# Meeting a helical protein on its greasy side

The target here was a WXG100 family type VII secretion target from an Actinomycetales bacterium, one of a family of small helical proteins exported by bacteria. Its problem for a binder is a mixed surface: a long helical face where leucine, isoleucine, methionine and phenylalanine are interspersed with acids, lysines and polar groups. A partner must cover the grease without leaving a charge stranded or facing its own kind. Every structure and every outcome below came from a computer model's reading of the interface, not from a measurement.

Target sequence: MAGWVGMNLMQCRGSSEKLGAQIKSLQGILNNLDTEVTTIDKSWNGDDSVLFVNNWRNKDRAEVQDAIRFLTDMKTKLDAEIAEQARASR

The starting binder was a three-helix miniprotein. Its second helix supplied most of the contacts, with help from the first helix and the loop before it, and its third helix ended in a long run of lysines.

Starting design: DKFDFKKFEKMFDKKGFGDDPESLLAVIIAFMIDVLKFIKERLEKFKDFHQDNINDAVEELDEALDVLEDKLKEIKKAIKKKKKKKKKKKKKS

Backbone model:
């Protein structure tokens, strides 16, 4: 987006593309965390470890997954709004 | 304690932020920042177990947070400039 000043539709489109890459990266982090939780479950049996593993598997993982789905849905709405405003500006 | 992403969804639907791409982008970025902070809080509890790969993930999240917070500030400034220009045009007409 070199050469653009302020937030215009082209800048919004570029930011939406970067946001999409960030959402994919977040999904990758979530998947890696699930792997690491399994490693901790196998190798560490302290009370804090058991509490964290159970809370992650029963609650936190699902909440992050729902947040990723929400981000994806909102990006779809953003892309639709950008396309609508580009049409109206023509 | 629980991540409350539905509060953002209701804010988004109720306010007219969805009518303007800049405002919509700002809300999405603010929500992503909250998601990253939620994940970071959980990872920081892991640091008590001395996991090097957890420390690397926290650093990665901190870098992402810095970038997103700077972008959010940039978008908020652009929204303010748009509102000022709109007021000046209305005053001249």
């Amino acid at each position: 987006m070199a050469g653009w000043v302020g937030m215009n539709l082209m800048q919004c489109r570029g930011s939406s593309e970067k946001l999409g890459a960030q959402i994919k990266s977040l999904q990758g982090i979530l998947n890696n965390l699930d792997t690491e939780v399994t490693t901790i479950d196998k190798s560490w049996n302290g009370d804090d470890s058991v509490l964290f593993v159970n809370n992650w598997r029963n609650k936190d993982r699902a909440e992050v997954q729902d947040a990723i789905r929400f981000l994806t849905d909102m990006k779809t709405k953003l892309d639709a709004e950008i396309a609508e405003q580009a049409r109206a500006s023509r | 304690d629980k991540f409350d992403f539905k509060k953002f969804e209701k804010m988004f639907d109720k306010k007219g932020f969805g009518d303007d791409p800049e405002s919509l982008l700002a809300v999405i970025i603010a929500f992503m920042i909250d998601v990253l902070k939620f994940i970071k809080e959980r990872l920081e509890k892991f640091k008590d177990f001395h996991q090097d790969n957890i420390n690397d993930a926290v650093e990665e999240l901190d870098e992402a947070l810095d970038v997103l917070e700077d972008k959010l500030k940039e978008i908020k400034k652009a929204i303010k400039k748009k509102k000022k220009k709109k007021k000046k045009k209305k005053k001249k007409s």

Each candidate carried one or more swaps, made on the working design of the moment.

1. Where leucine 24 to tyrosine, phenylalanine 38 to tyrosine and lysine 71 to isoleucine were made together, this binder's affinity was predicted to be preserved, and the working design stayed as it was. On the binder's second helix, Phe38 had packed on the target's Asp60 and Val64; Tyr38 hydrogen-bonded to Asp60 and Glu63 instead. Tyr24 lost Leu24's contact with the target's Leu78. On the third helix, Ile71 exchanged a hydrogen bond to Ser15 for packing on Lys18. Gains and losses may simply have offset each other.

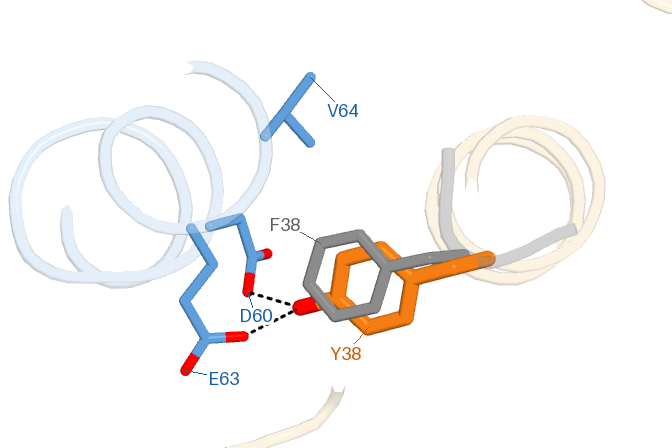
Phenylalanine 38 to tyrosine, with the old side chain in gray, the new one in orange, and the target's Asp60, Glu63 and Val64 in blue. Dashes in these pictures mark polar contacts in a single prediction; the description keeps to bonds found in a majority of the models.

2. Versus the running best, methionine 32 to tyrosine, isoleucine 39 to tyrosine, phenylalanine 49 to arginine and asparagine 53 to leucine were predicted to bind far worse as a set, and none was kept. Met32 had sat mid-helix against the target's Leu19, Gln22, Ile23 and Leu71, Ile39 against Val64, and Phe49 against Trp44, Asp48 and Ser49. Asn53, on the third helix, had hydrogen-bonded to Glu36. The model could not place the new side chains reliably, so there were no new contacts to read. Adding polar groups where greasy ones had packed is one possible cause.

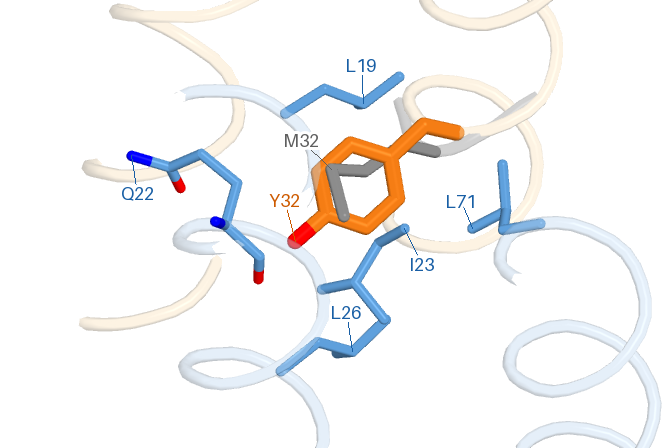
Methionine 32 to tyrosine, near the target's Leu19, Gln22, Ile23, Leu26 and Leu71.

3. In our computational screen, aspartate 19 to glutamate, phenylalanine 31 to leucine and alanine 64 to valine were together predicted to weaken binding, so the working design was unchanged. Phe31, on the second helix, had packed on the target's Ala67, Phe70 and Leu71. Asp19, in the loop before that helix, had used its backbone to hydrogen-bond to Gln85, while Ala64 on the third helix made only slight contact with Gln22. The modelled pose was again too uncertain to show what replaced them. Leucine's smaller, non-aromatic side chain may have covered Phe70 less well.

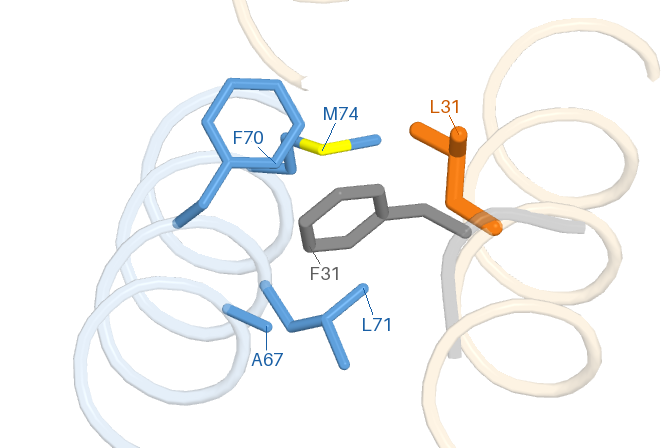
Phenylalanine 31 to leucine, with the target's Ala67, Phe70, Leu71 and Met74.

4. For the variant with phenylalanine 5 to methionine, glutamate 9 to lysine and isoleucine 54 to valine, binding to the target probably persisted unchanged, and the swaps were set aside. Met5, on the first helix, kept Phe5's packing on the target's Asp66 and Phe70 and added Ala67. One turn along, Lys9 packed on Phe70, which Glu9 had scarcely reached. Val54, on the third helix, stayed at the margin. Methionine is also large and greasy, which probably explains why it could stand in for phenylalanine.

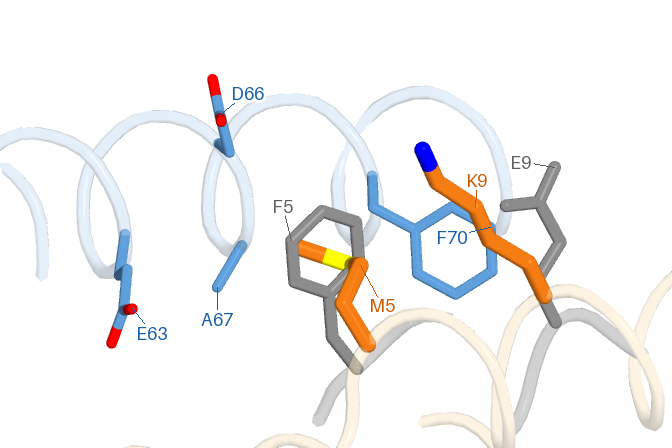
Phenylalanine 5 to methionine and glutamate 9 to lysine, beside the target's Glu63, Asp66, Ala67 and Phe70.

5. Where phenylalanine 3 to aspartate and phenylalanine 38 to leucine were made, this binder's affinity was predicted to slip, and neither swap went forward. In the opening loop, Phe3 had packed on the target's Glu63 and Ala67 and made a backbone hydrogen bond to Glu63. Asp3 held no steady contact at all, perhaps because its negative charge was repelled by that same glutamate. Leu38 only grazed Glu63, losing the packing on Asp60 and Val64. The two effects cannot be separated.

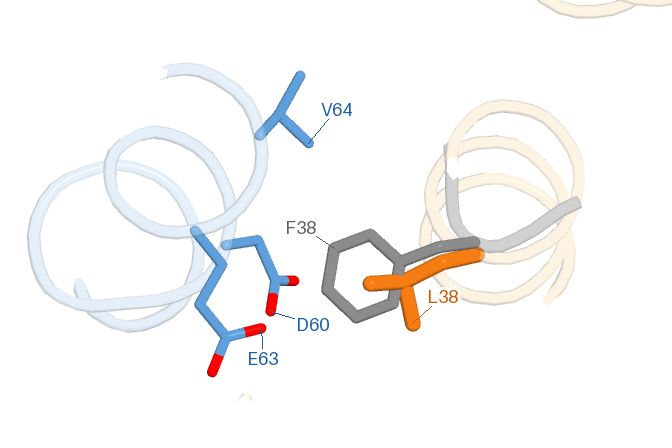
Phenylalanine 38 to leucine, with the target's Asp60, Glu63 and Val64.

6. Versus the running best, proline 21 to valine, glutamate 22 to serine and arginine 42 to asparagine were predicted to bind worse, and the working design stood. At the start of the second helix, Val21 kept the target's Cys12, Ile82 and Gln85 but lost Glu81; Ser22 still only brushed Cys12. The nearby backbone hydrogen bond from Asp19 to Gln85 disappeared. Further along, Asn42 still packed on Asp60 but, being uncharged, could not keep Arg42's salt bridge, a likely part of the cost.

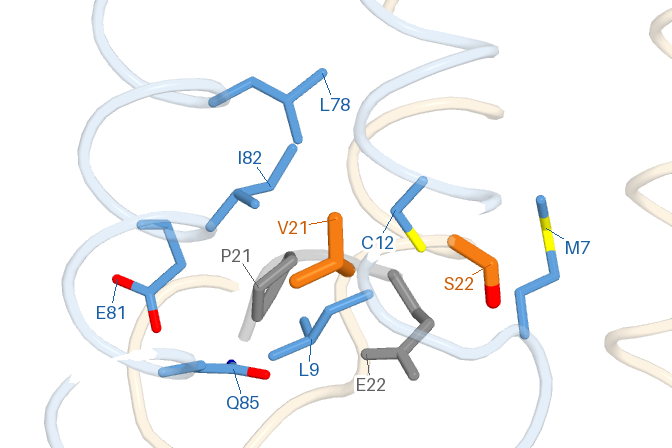
Proline 21 to valine and glutamate 22 to serine, near the target's Met7, Leu9, Cys12, Leu78, Glu81, Ile82 and Gln85.

7. In our computational screen, isoleucine 54 to valine, alanine 57 to isoleucine, alanine 64 to glutamate and lysine 82 to glutamine were together predicted to strengthen binding, and all four were carried forward. All sit on the third helix. Ala57 had touched nothing steadily; Ile57 packed on the target's Asn32, Leu33 and Glu36, and its added greasy surface plausibly helped. Gln82 gained a hydrogen bond to Asn8, where Lys82 had made no steady contact. Val54 and Glu64 added little that could be seen.

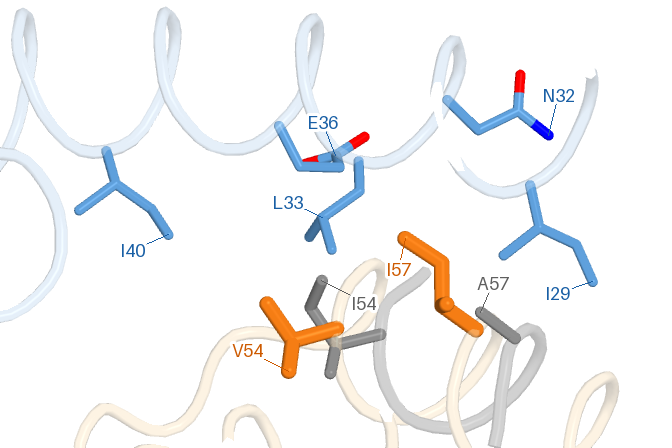
Alanine 57 to isoleucine and isoleucine 54 to valine, with the target's Ile29, Asn32, Leu33, Glu36 and Ile40.

8. For the variant with glutamate 22 to leucine and lysine 85 to leucine, binding to the target probably improved, and both swaps joined the working design. Glu22, early in the second helix, had merely skimmed the target's Asn8 and Cys12; Leu22 packed on both. Near the end of the third helix, Lys85 had no steady partner, whereas Leu85 packed on Trp4, and neighboring Gln82 now did too. Exchanging charge for grease probably suited Cys12 and Trp4, though the pair was tested only together.

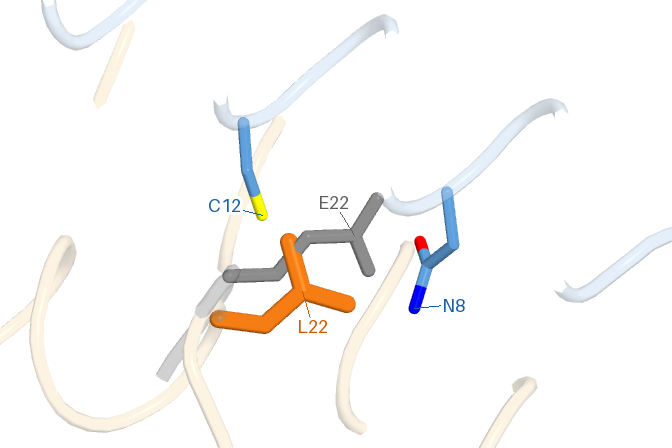
Glutamate 22 to leucine, facing the target's Asn8 and Cys12.

9. Where phenylalanine 3 to asparagine, isoleucine 39 to asparagine and leucine 61 to methionine were made, this binder's affinity was predicted to fall sharply, and all three were dropped. Asn3 hydrogen-bonded to the target's Glu63 but lost the packing on Ala67. On the second helix, Asn39 left Val64 for Leu33, a poor match for a polar side chain and a plausible weakness. Met61, on the third helix, still packed on Ile29. Elsewhere, Phe5 lost Phe70 and Val35 lost Ala67.

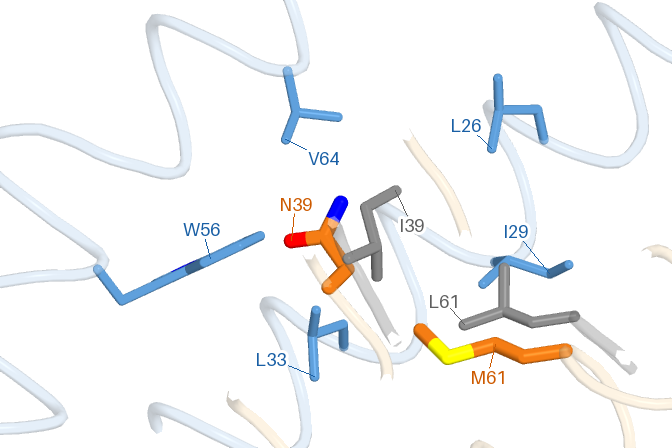
Isoleucine 39 to asparagine and leucine 61 to methionine, near the target's Leu26, Ile29, Leu33, Trp56 and Val64.

10. Versus the running best, glutamate 9 to glycine, proline 21 to alanine, leucine 61 to isoleucine and lysine 81 to leucine were predicted to bind equally well, so the working design did not move. Gly9 all but lost the target's Phe70, and Ala21 kept Cys12 and Ile82 but not Glu81 or Gln85. On the third helix, Ile61 still packed on Ile29, and Leu81 on Trp4. Phe31 added Met74 while Asp19's backbone bond to Gln85 vanished, so small gains and losses may have canceled.

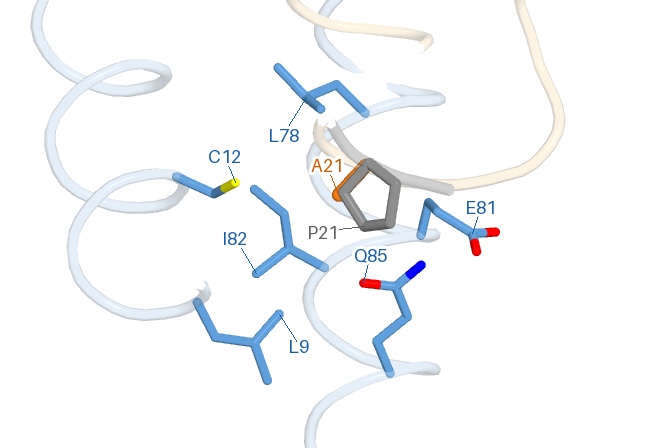
Proline 21 to alanine, with the target's Leu9, Cys12, Leu78, Glu81, Ile82 and Gln85.

11. In our computational screen, phenylalanine 8 to tyrosine, valine 67 to isoleucine, lysine 71 to glutamate and alanine 78 to leucine were together predicted to strengthen binding, and all four were kept. Tyr8, on the first helix, packed on the target's Phe70 just as Phe8 had. The rest lie on the third helix. Glu71 formed a salt bridge with Lys18, an attraction of opposite charges that may have contributed. Leu78 packed firmly on Gln11, Ile67 changed little, and Gln82 lost its hydrogen bond to Asn8.

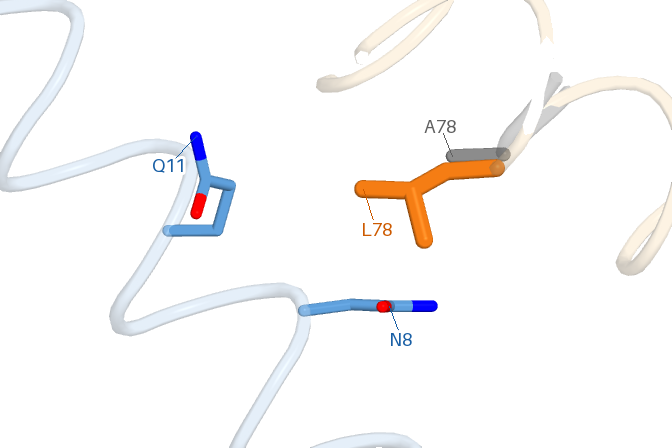
Alanine 78 to leucine, near the target's Asn8 and Gln11.

12. For the variant with phenylalanine 3 to leucine, aspartate 19 to glycine and methionine 32 to leucine, binding to the target probably improved, and the three swaps were adopted. Leu3 kept packing on the target's Glu63 and regained a backbone hydrogen bond to it, though Ala67 was lost. Gly19 preserved the backbone bond to Gln85, which needs no side chain. Leu32 kept Leu71 but gave up Gln22 and Leu26. Gln82 recovered its hydrogen bond to Asn8. These mixed changes do not really explain the gain.

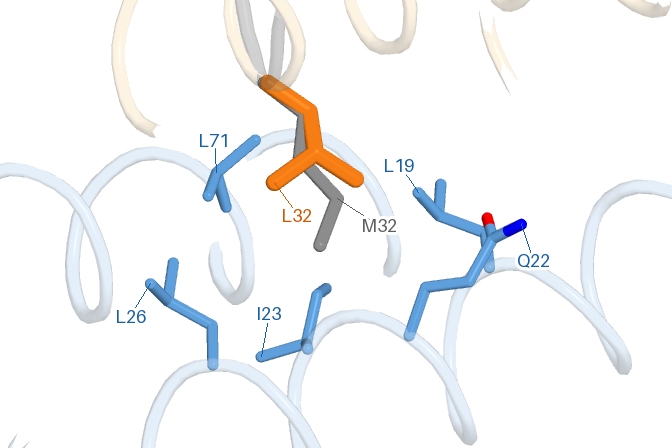
Methionine 32 to leucine, with the target's Leu19, Gln22, Ile23, Leu26 and Leu71.

13. Where phenylalanine 5 to tyrosine, tyrosine 8 to lysine, phenylalanine 46 to tryptophan and leucine 85 to isoleucine were made, this binder's affinity was predicted to slip, and the working design held. Tyr5 lost the target's Glu63 and Ala67 while keeping Asp66 and Phe70. Trp46, late in the second helix, kept Phe52 but swapped Ile40 and Ser49 for Asp48; its larger ring system may have fitted less well. Lys8 still packed on Phe70 and Ile85 on Trp4, so the contacts do not incriminate either.

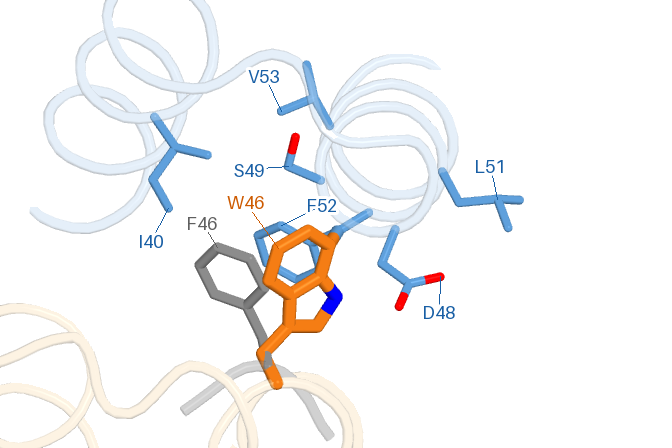
Phenylalanine 46 to tryptophan, near the target's Ile40, Asp48, Ser49, Leu51, Phe52 and Val53.

14. Versus the running best, phenylalanine 5 to glutamate and arginine 42 to isoleucine were predicted to bind worse, and both were discarded. Glu5 still packed on the target's Asp66 and Phe70, and its side chain hydrogen-bonded to the backbone of Ala67. Yet it put a negative charge beside acidic Asp66, a likely source of repulsion. Ile42 gained packing on Trp56 but lost the salt bridge to Asp60. Leu3 also lost its contacts with Glu63.

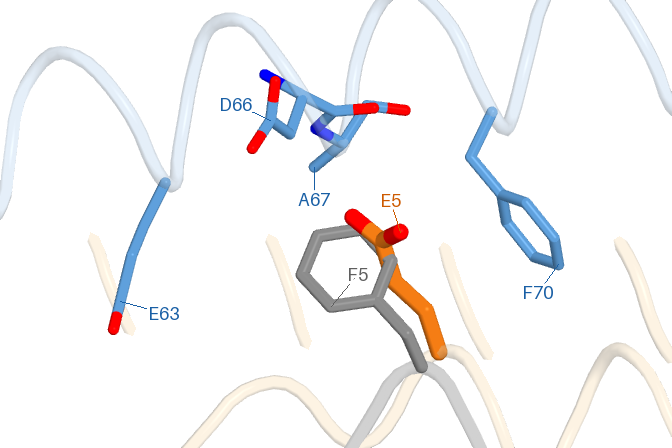
Phenylalanine 5 to glutamate, beside the target's Glu63, Asp66, Ala67 and Phe70.

15. In our computational screen, isoleucine 39 to arginine, asparagine 53 to aspartate and leucine 61 to isoleucine were together predicted to weaken binding severely, and none was retained. Arg39 left the target's Val64 and packed on Ile29. Ile61 lost its own hold on Ile29. At the start of the third helix, Asp53 still packed on Glu36, but the hydrogen bond was gone and two negative charges now sat close together, which probably hurt. How the damage divides among the three is unknown.

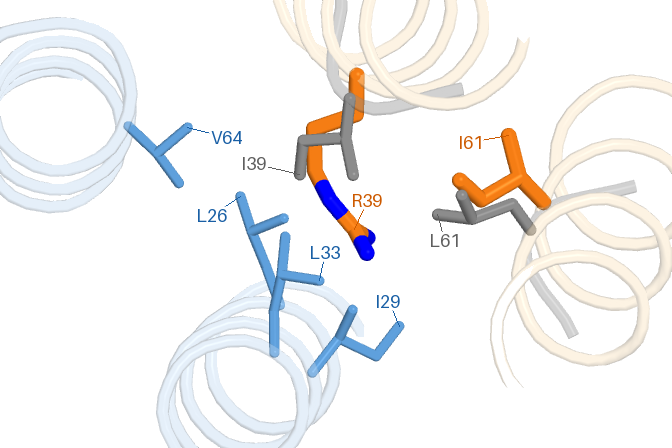
Isoleucine 39 to arginine and leucine 61 to isoleucine, with the target's Leu26, Ile29, Leu33 and Val64.

16. For the variant with leucine 3 to tyrosine and phenylalanine 12 to aspartate, binding to the target probably deteriorated, and the working design was left alone. Tyr3 lost both the packing and the backbone hydrogen bond to the target's Glu63. Asp12, on the first helix, gained a salt bridge with Lys77 but gave up Phe12's packing on Met74. The new charge pair probably did not repay the lost greasy contact. Phe5 also let go of Asp66 and Phe70.

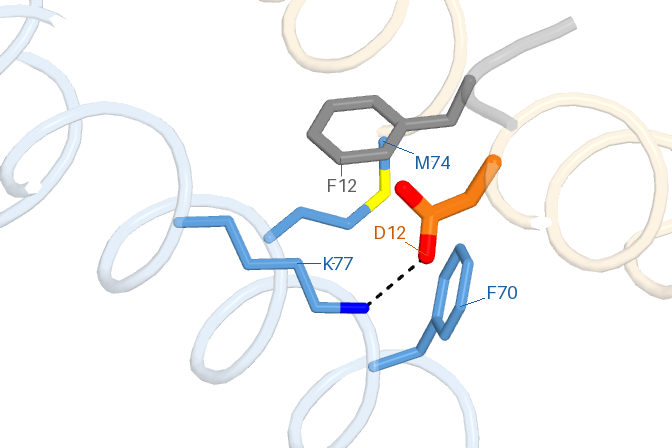
Phenylalanine 12 to aspartate, near the target's Phe70, Met74 and Lys77.

The best design overall was therefore the twelfth candidate, predicted to bind far better than the starting binder.

Final design: DKLDFKKYEKMFDKKGFGGDPLSLLAVIIAFLIDVLKFIKERLEKFKDFHQDNVNDIVEELDEELDILEDELKEIKKLIKKQKKLKKKKKKKS

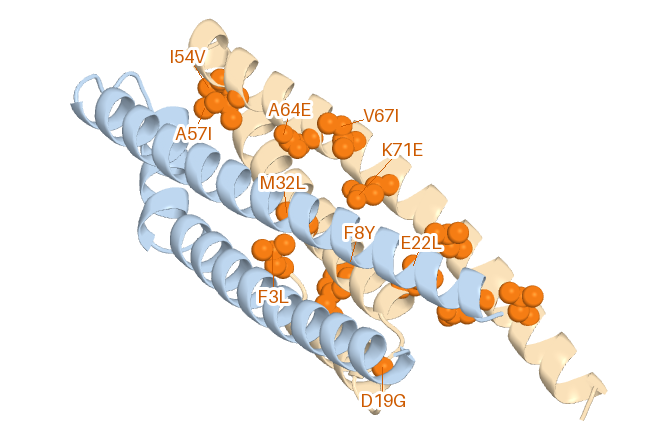
The whole final complex, with the target in pale blue, the binder in pale orange, and the side chains that differ from the start as orange spheres.

What did this target want? The predictions favored a greasy spine along the binder's second helix. Phe31, Phe38 and Ile39 covered the target's Ala67, Phe70, Leu71 and Val64, while Phe46 reached Ile40 and Phe52. Every replacement tried at 39 was polar and came with a sharp predicted loss, though always in company. Position 38 tolerated tyrosine in one bundle, but leucine appeared in a losing one. At 32, leucine was in a winning set and tyrosine in a losing one.

On the first helix, large greasy side chains at 5 and 12 suited Phe70 and Met74; methionine served at 5, while acids at either position came with losses. In the opening loop, leucine at 3 was favored, and aspartate, asparagine and tyrosine all appeared in weaker variants.

The third helix rewarded added grease at 57, 78 and 85, near Leu33, Gln11 and Trp4, and leucine at 22 did similar work on the second helix beside Cys12. Polar groups earned their place where they had a partner: Arg42 with Asp60, Asn53 with Glu36, Gln82 with Asn8, and Glu71 near Lys18 and Ser15. The predictions advised against acids beside Glu36, Glu63 or Asp66, and against trading a buried greasy contact for a lone charge pair. Because nearly every lesson comes from swaps made in groups, each is best treated as a lead to test singly.